# A nanobody against NusA from Thermoplasma acidophilum

The site on this target, the probable transcription termination protein NusA from Thermoplasma acidophilum, posed a problem of mixed chemistry. Helix, loop and strand lay close together, presenting nonpolar side chains among amides and charges of both signs. A binder to such a surface has to cover exposed hydrocarbon while leaving each polar group either a partner or access to water.

Target sequence: MEMNEITVDNETMAHIAIFEKIARIELMECVENEDMILFVVGEHKMAEMFRKNKEVISQLKEKINKHILVAEVSRDLLTFVRNIFFRYGVNEIQISWKNNRTDIVVGVKPEEIGKVIGKEGKNIKLFKDAVSRYFNVNSISVKQ

Starting nanobody (VHH): EVQLVESGGGLVQPGRSLTLSCAASGFNFRSAVMGWYRQAPGKQRELVAAINQDGPTYADSVKGRFTISRDNAKNSIYLQMNSLRPEDTALYYCAALTRRTSRLYWGQGTQVTVSS

A model of the two together, with the target as the first chain:
Amino acid sequence: MEMNEITVDNETMAHIAIFEKIARIELMECVENEDMILFVVGEHKMAEMFRKNKEVISQLKEKINKHILVAEVSRDLLTFVRNIFFRYGVNEIQISWKNNRTDIVVGVKPEEIGKVIGKEGKNIKLFKDAVSRYFNVNSISVKQ
Amino acid sequence: EVQLVESGGGLVQPGRSLTLSCAASGFNFRSAVMGWYRQAPGKQRELVAAINQDGPTYADSVKGRFTISRDNAKNSIYLQMNSLRPEDTALYYCAALTRRTSRLYWGQGTQVTVSS
Repeated sequence: MEMNEITVDNETMAHIAIFEKIARIELMECVENEDMILFVVGEHKMAEMFRKNKEVISQLKEKINKHILVAEVSRDLLTFVRNIFFRYGVNEIQISWKNNRTDIVVGVKPEEIGKVIGKEGKNIKLFKDAVSRYFNVNSISVKQ
Repeated sequence: EVQLVESGGGLVQPGRSLTLSCAASGFNFRSAVMGWYRQAPGKQRELVAAINQDGPTYADSVKGRFTISRDNAKNSIYLQMNSLRPEDTALYYCAALTRRTSRLYWGQGTQVTVSS
């Protein structure tokens, strides 16, 4: 059994409260590990959030000592993956459907590969977990 | 199905104490983060206190006055509120965050009114 590196603790409850106060929109999901936190927001809520407060990301960074990501959910798998990896310069997404398994390979800027994978693969596991909340996905990996 | 049922709210005078309770079911209580939020009229809901296996954390506004505790045998958490002030007046919600989801689950709330 692979117990994930994703932390579910008192700080996660606090981070959700901070997000909702600053962003003034309802959060759909929050997935984090010791190094980063991914906030998933509803359809069309990214634009609403930034119209209400252009400083959302910087204000979150002041309150939360982690790498902050915010991604909009999508009913389309390709779009949701693109939304998650946008900050890393995603330039390629390959989706394979084989033996009832969905496997995803993302191409990002070379200098961002280490950040996307994370120590001991902690970050790429977090991204897989986030996508798996909405889609039946077997793996996500980074090209190279 | 996750269920959270709060009780213990009421009208109290400033400076007095009150204990809130929350009974939980439908999830692995021992491994969850449990907490109390409150929402005053015209304000956004805010975290008051949270507790997991490692212990509690508190919002600055209630440190030293409020104590959260947990009873794993009864699947319950409590909020002991001492030295109550009018600004503590709010609807208090029990909240749960489980390992299987990152979404907060909420109870119906219990009203606390601090008034002279």

All structures and binding effects here were computed, and are best read as plausible estimates rather than measurements. Numbering is sequential along each chain and follows no antibody convention. Residues belong to the binder unless marked as the target's.

In the starting model, V33, Y37, L47, L97 and L104 surrounded target M13, while CDR2 gathered around target N10. Each step altered the running best, initially this design.

## Step 1: M34->L

Predicted binding strength for the M34->L variant seemed lower than for the running best. M34, in CDR1, had only grazed target M13, and the variant could not be placed reliably on the target. So marginal a contact did not explain the loss, and methionine stayed.

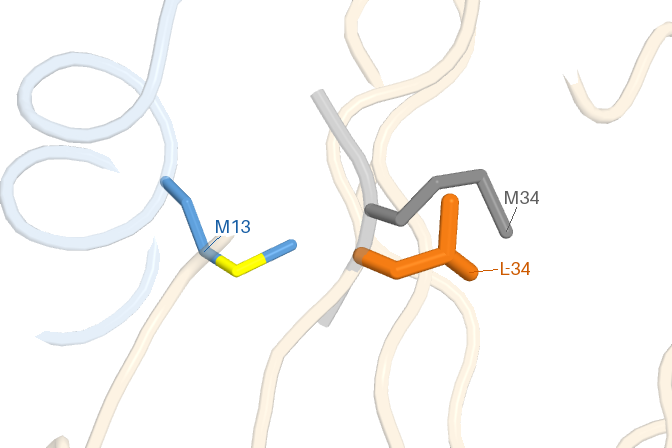
M34->L beside target M13, with the old side chain gray, the new one orange and the target's residues blue, as in all close-ups. In every panel, a dashed line is a polar contact in that particular model; the description keeps to bonds found in a majority of the models.

## Step 2: G55->D

When G55->D was introduced, modelled binding declined. The backbone of this CDR2 glycine had hydrogen-bonded to target N10. Aspartate added a charge and restricted the backbone, but without a dependable model of the complex the cause remained open. The change was set aside.

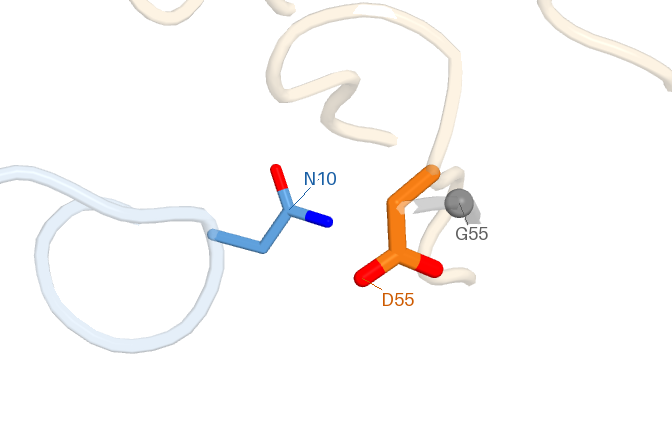
G55->D shown with target N10.

## Step 3: V33->L + P56->Y + T98->V

The computed effect of V33->L + P56->Y + T98->V was a large decrease in binding. V33 in CDR1 had nestled against target V8, D9, N10 and M13, whereas P56 in CDR2 and T98 in CDR3 had merely brushed target N10 and V8, respectively. No convincing binding geometry emerged, and the set was dropped. Leucine may have crowded the space that valine filled, though no change was tested alone.

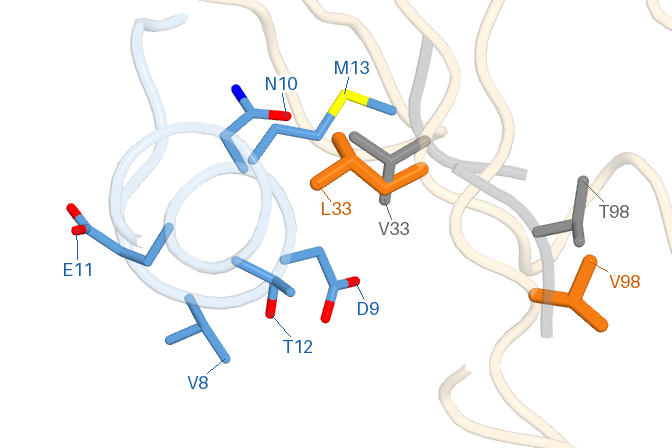
V33->L + T98->V near target V8, D9, N10 and M13.

## Step 4: T57->E + L97->V + R103->L

In the T57->E + L97->V + R103->L variant, predicted recognition of the target was poorer. T57 in CDR2 had rested on target N10. In CDR3, L97 had covered target V8, T12, M13 and I16, while R103 had scarcely reached target M28 and E29. The variant's placement was uncertain. The shorter valine may have left nonpolar surface uncovered, but its companions could also have contributed. None was kept.

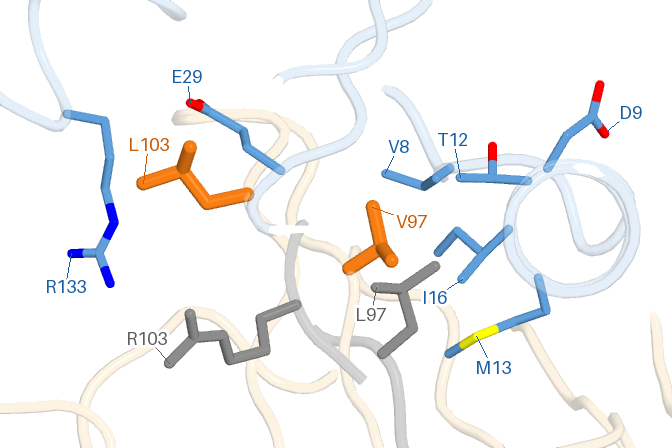
L97->V + R103->L with target V8, T12, M13, I16 and E29.

## Step 5: V33->A + T57->E + R103->L

If V33->A + T57->E + R103->L was made, binding was expected to be much poorer. No trustworthy complex was obtained, and the starting design remained the running best. Alanine lacks the methyl branches with which V33 had met target V8, D9, N10 and M13. Sets that enlarged or shrank V33 had both fared badly, suggesting a close fit there without proving it.

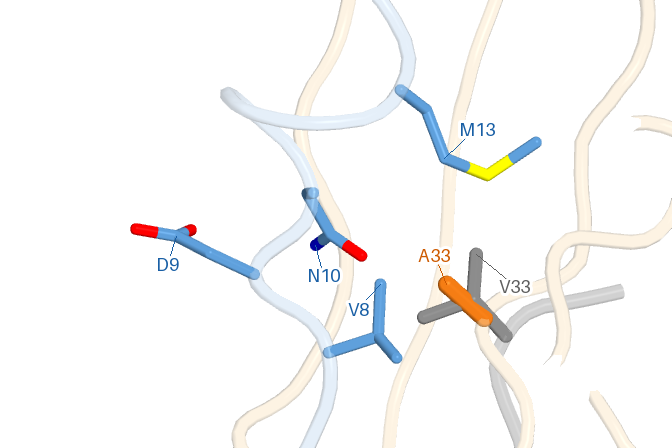
V33->A facing target V8, D9, N10 and M13.

## Step 6: G55->D + T101->R + S102->I

With G55->D + T101->R + S102->I, the nanobody was predicted to bind more readily, and this became the running best. D55 preserved the backbone hydrogen bond to target N10. In CDR3, where T101 had hardly touched target R133, R101 lay against target E29 and formed a salt bridge with it.

S102 had hydrogen-bonded to the backbone of target C30. I102 instead packed against target V8, C30 and R133, while its backbone bonded to target E29 and to the backbone of target C30. Isoleucine favors extended conformations, so it plausibly suited both the strand pairing and the neighboring nonpolar surface. Elsewhere, framework Q44 gained a hydrogen bond to the backbone of target K21, and the R99 backbone gained one to target R133. Credit could not be divided here, although G55->D alone had been unfavorable.

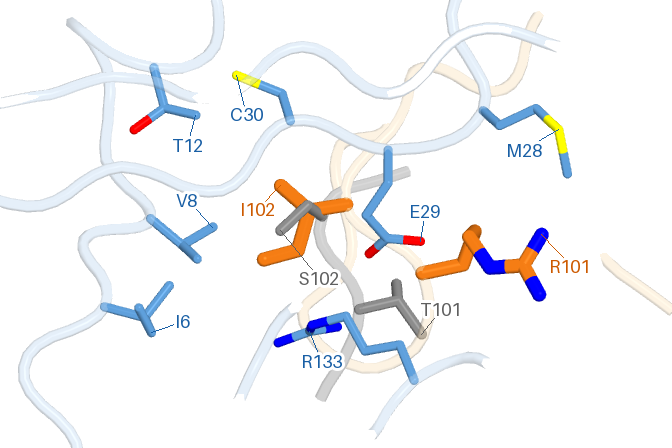
T101->R + S102->I with target V8, E29, C30 and R133.

## Step 7: I51->Q

Computed binding strength for the I51->Q variant seemed level with the running best. Both residues at this CDR2 position only skimmed target N10, so the added amide apparently found little to do. Other contacts shifted, with N52 gaining a hydrogen bond to target D9 and L97 losing its packing against target I16. Isoleucine was retained.

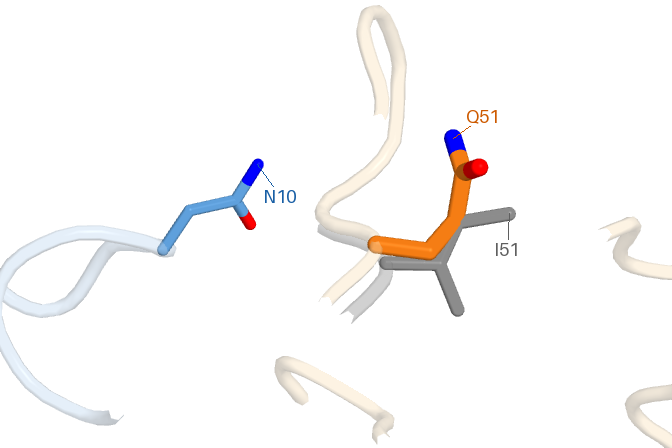
I51->Q next to target N10.

## Step 8: N28->T

When N28->T was introduced, predicted binding weakened. Neither residue at this CDR1 position made a lasting contact with the target. Distant hydrogen bonds rearranged, including a new one from T57 to target N10, but these did not account for the decline. N28 stayed.

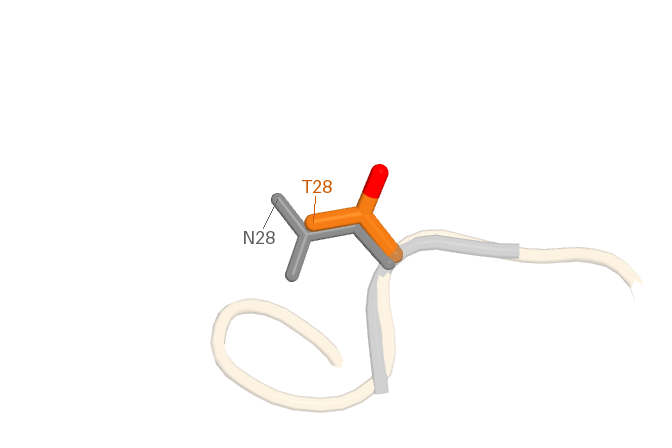
N28->T, with no target residue near enough to be drawn.

## Step 9: R101->Y

The modelled result of R101->Y was a steep decrease in binding. Arginine had offered target E29 both packing and a complementary charge, and the tyrosine variant had no well-defined position on the target. Losing the charge, or fitting a rigid ring into CDR3, may have been responsible. R101 was kept.

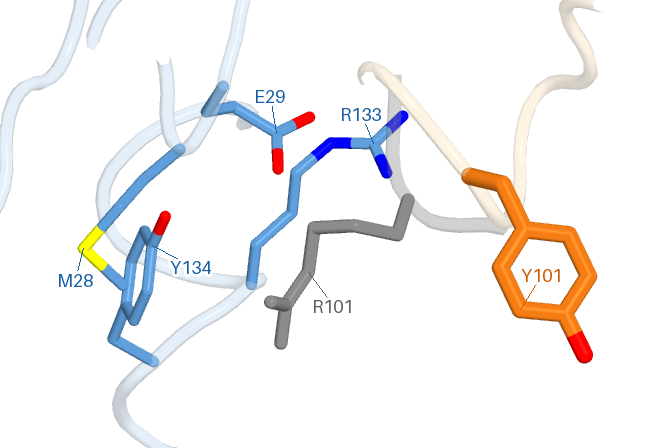
R101->Y among target M28, E29, R133 and Y134.

## Step 10: R100->E

In the R100->E variant, predicted recognition was better, and the change was carried forward. The backbone of R100, in CDR3, had hydrogen-bonded to target R133, yet E100 made only glancing contact with target E29 and R133. V33 and T57 gained contacts with target N10, while Y37 lost a hydrogen bond to target M13 and L47 lost its packing there. These exchanges gave no clear explanation. Reversing the charge may have eased repulsion from target R133 or within the arginine-rich loop itself.

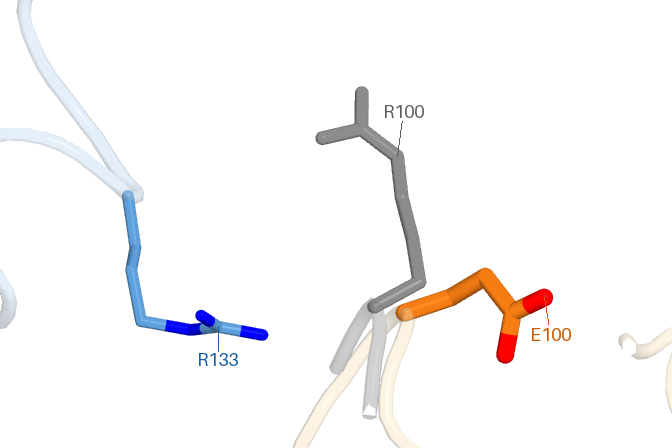
R100->E alongside target R133.

## Step 11: L104->P

If L104->P was made, binding was expected to be better, and the variant became the running best. L104, late in CDR3, had spanned target M13, I16 and A17, whereas proline met only target I16. Framework L47 meanwhile settled against target M13 and A14, although V33 and T57 gave up their newly gained contacts with target N10. Because proline restricts the backbone, it may have held the loop in a suitable shape, outweighing its smaller footprint.

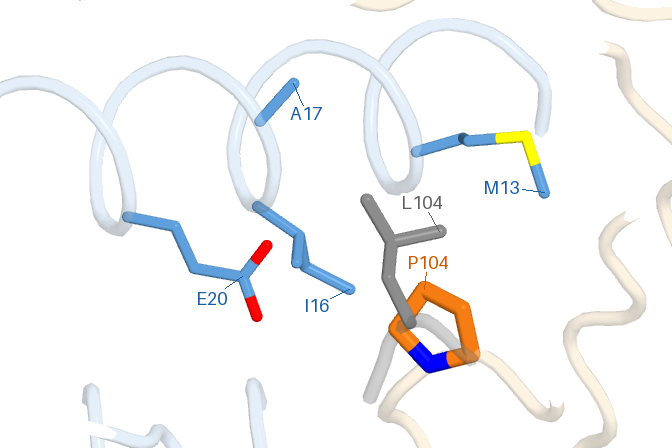
L104->P opposite target M13, I16, A17 and E20.

## Step 12: I102->S

Carrying I102->S, the nanobody was predicted to bind far less readily, so isoleucine stayed. Serine hydrogen-bonded to target E29, R133 and the backbone of target C30. However, it lost the packing against target V8 and R133 and the main-chain pairing with target C30. This reversal isolated one change from step 6 and showed its importance in the current design. Polar contacts apparently could not replace nonpolar bulk and a paired backbone.

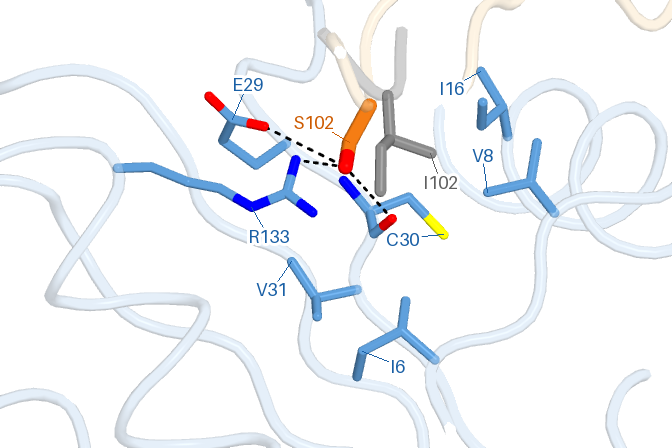
I102->S surrounded by target V8, E29, C30 and R133.

## Step 13: R103->V

Predicted binding strength for the R103->V variant seemed comparable to the running best. By now R103 hydrogen-bonded to the backbone of target L27 and leaned on target M28. Valine exchanged that bond for broader packing along target L27, M28 and E29, seemingly an even trade. Arginine remained.

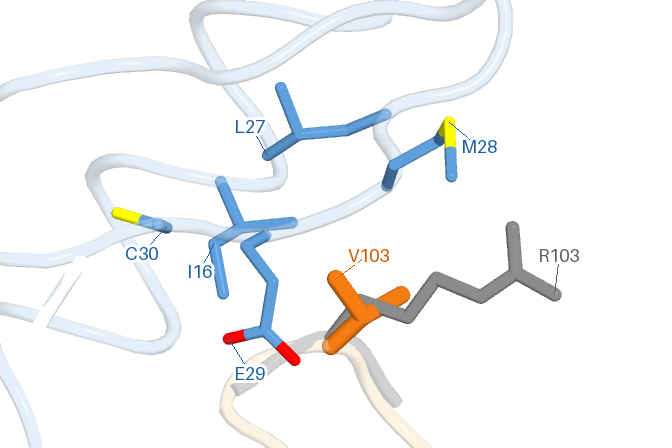
R103->V along target L27, M28 and E29.

## Step 14: E100->S

When E100->S was introduced, computed binding fell sharply, and E100 was retained. Glutamate's faint contacts with target E29 and R133 did not explain so large an effect, and the serine variant yielded no reliable complex. Since glutamate outperformed both arginine and serine, its negative charge may have mattered beyond the simple removal of a positive one.

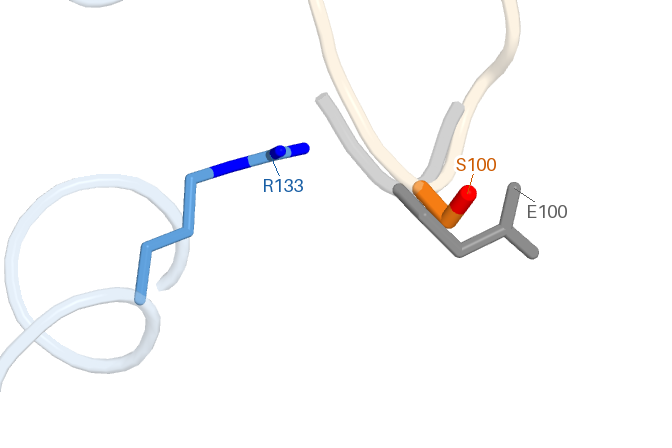
E100->S shown with target R133.

## Step 15: D55->N

For D55->N, the predicted difference in binding was negligible. Asparagine kept the backbone hydrogen bond to target N10, as glycine and aspartate had, while neighboring CDR2 contacts reshuffled. The charge at position 55 therefore appeared dispensable, but with no gain from replacing it, D55 stayed.

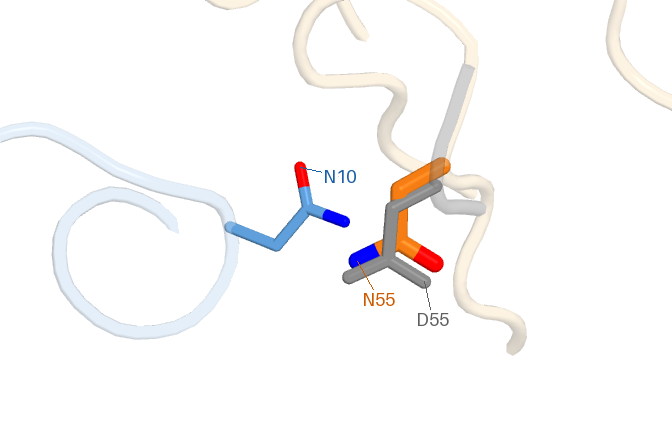
D55->N beside target N10.

## Step 16: R101->H

In the R101->H variant, modelled recognition was much poorer, and arginine was kept. R101 by this stage only brushed target E29 and R133, and histidine brushed target R133 alone, so the earlier salt bridge was not a sufficient explanation. Q44 moved from target K21 to target R24, and framework R45 formed a salt bridge with target E26, hinting that the binder had shifted. Both aromatic replacements had fared badly, suggesting a preference for a flexible, positive side chain.

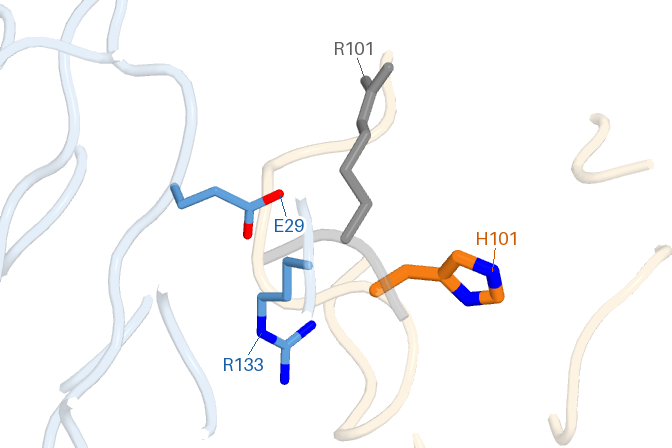
R101->H near target E29 and R133.

## What the target wanted from a binder

The overall best design, reached at step 11, carried G55->D + R100->E + T101->R + S102->I + L104->P. It was predicted to bind far better than the start, with a confidently modelled interface.

Final sequence: EVQLVESGGGLVQPGRSLTLSCAASGFNFRSAVMGWYRQAPGKQRELVAAINQDDPTYADSVKGRFTISRDNAKNSIYLQMNSLRPEDTALYYCAALTRERIRPYWGQGTQVTVSS

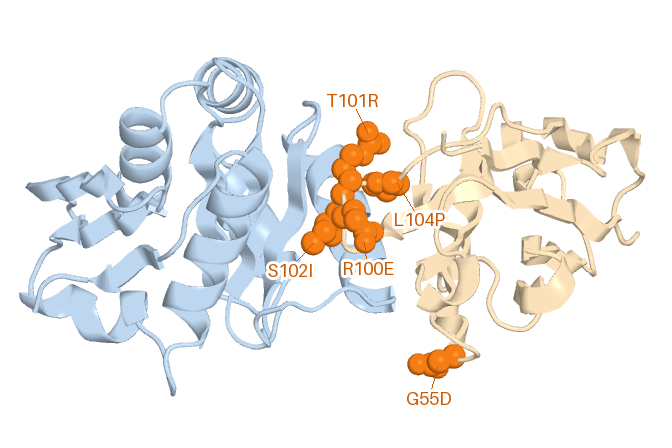
The whole final complex, with the target pale blue, the binder pale orange and side chains that differ from the start as orange spheres.

The predictions favored a largely nonpolar cover over target V8, M13 and I16, supplied by V33, Y37, L47, L97 and P104, with proline preferred to leucine at 104. CDR2 held target N10 through backbone hydrogen bonds from positions 51, 52 and 55, and the side chains at 51 and 55 allowed some variation. The clearest preferences lay in CDR3: glutamate at 100, arginine at 101, and a branched nonpolar residue at 102, where the backbone paired with target C30. Position 103 accepted either arginine or valine.

The predictions disfavored serine at 100 or 102, aromatic rings at 101 and, less certainly, resizing V33 or shortening L97. They also argued against assuming that a residue with little target contact was free to change, since replacing N28, M34 or E100 lowered predicted binding.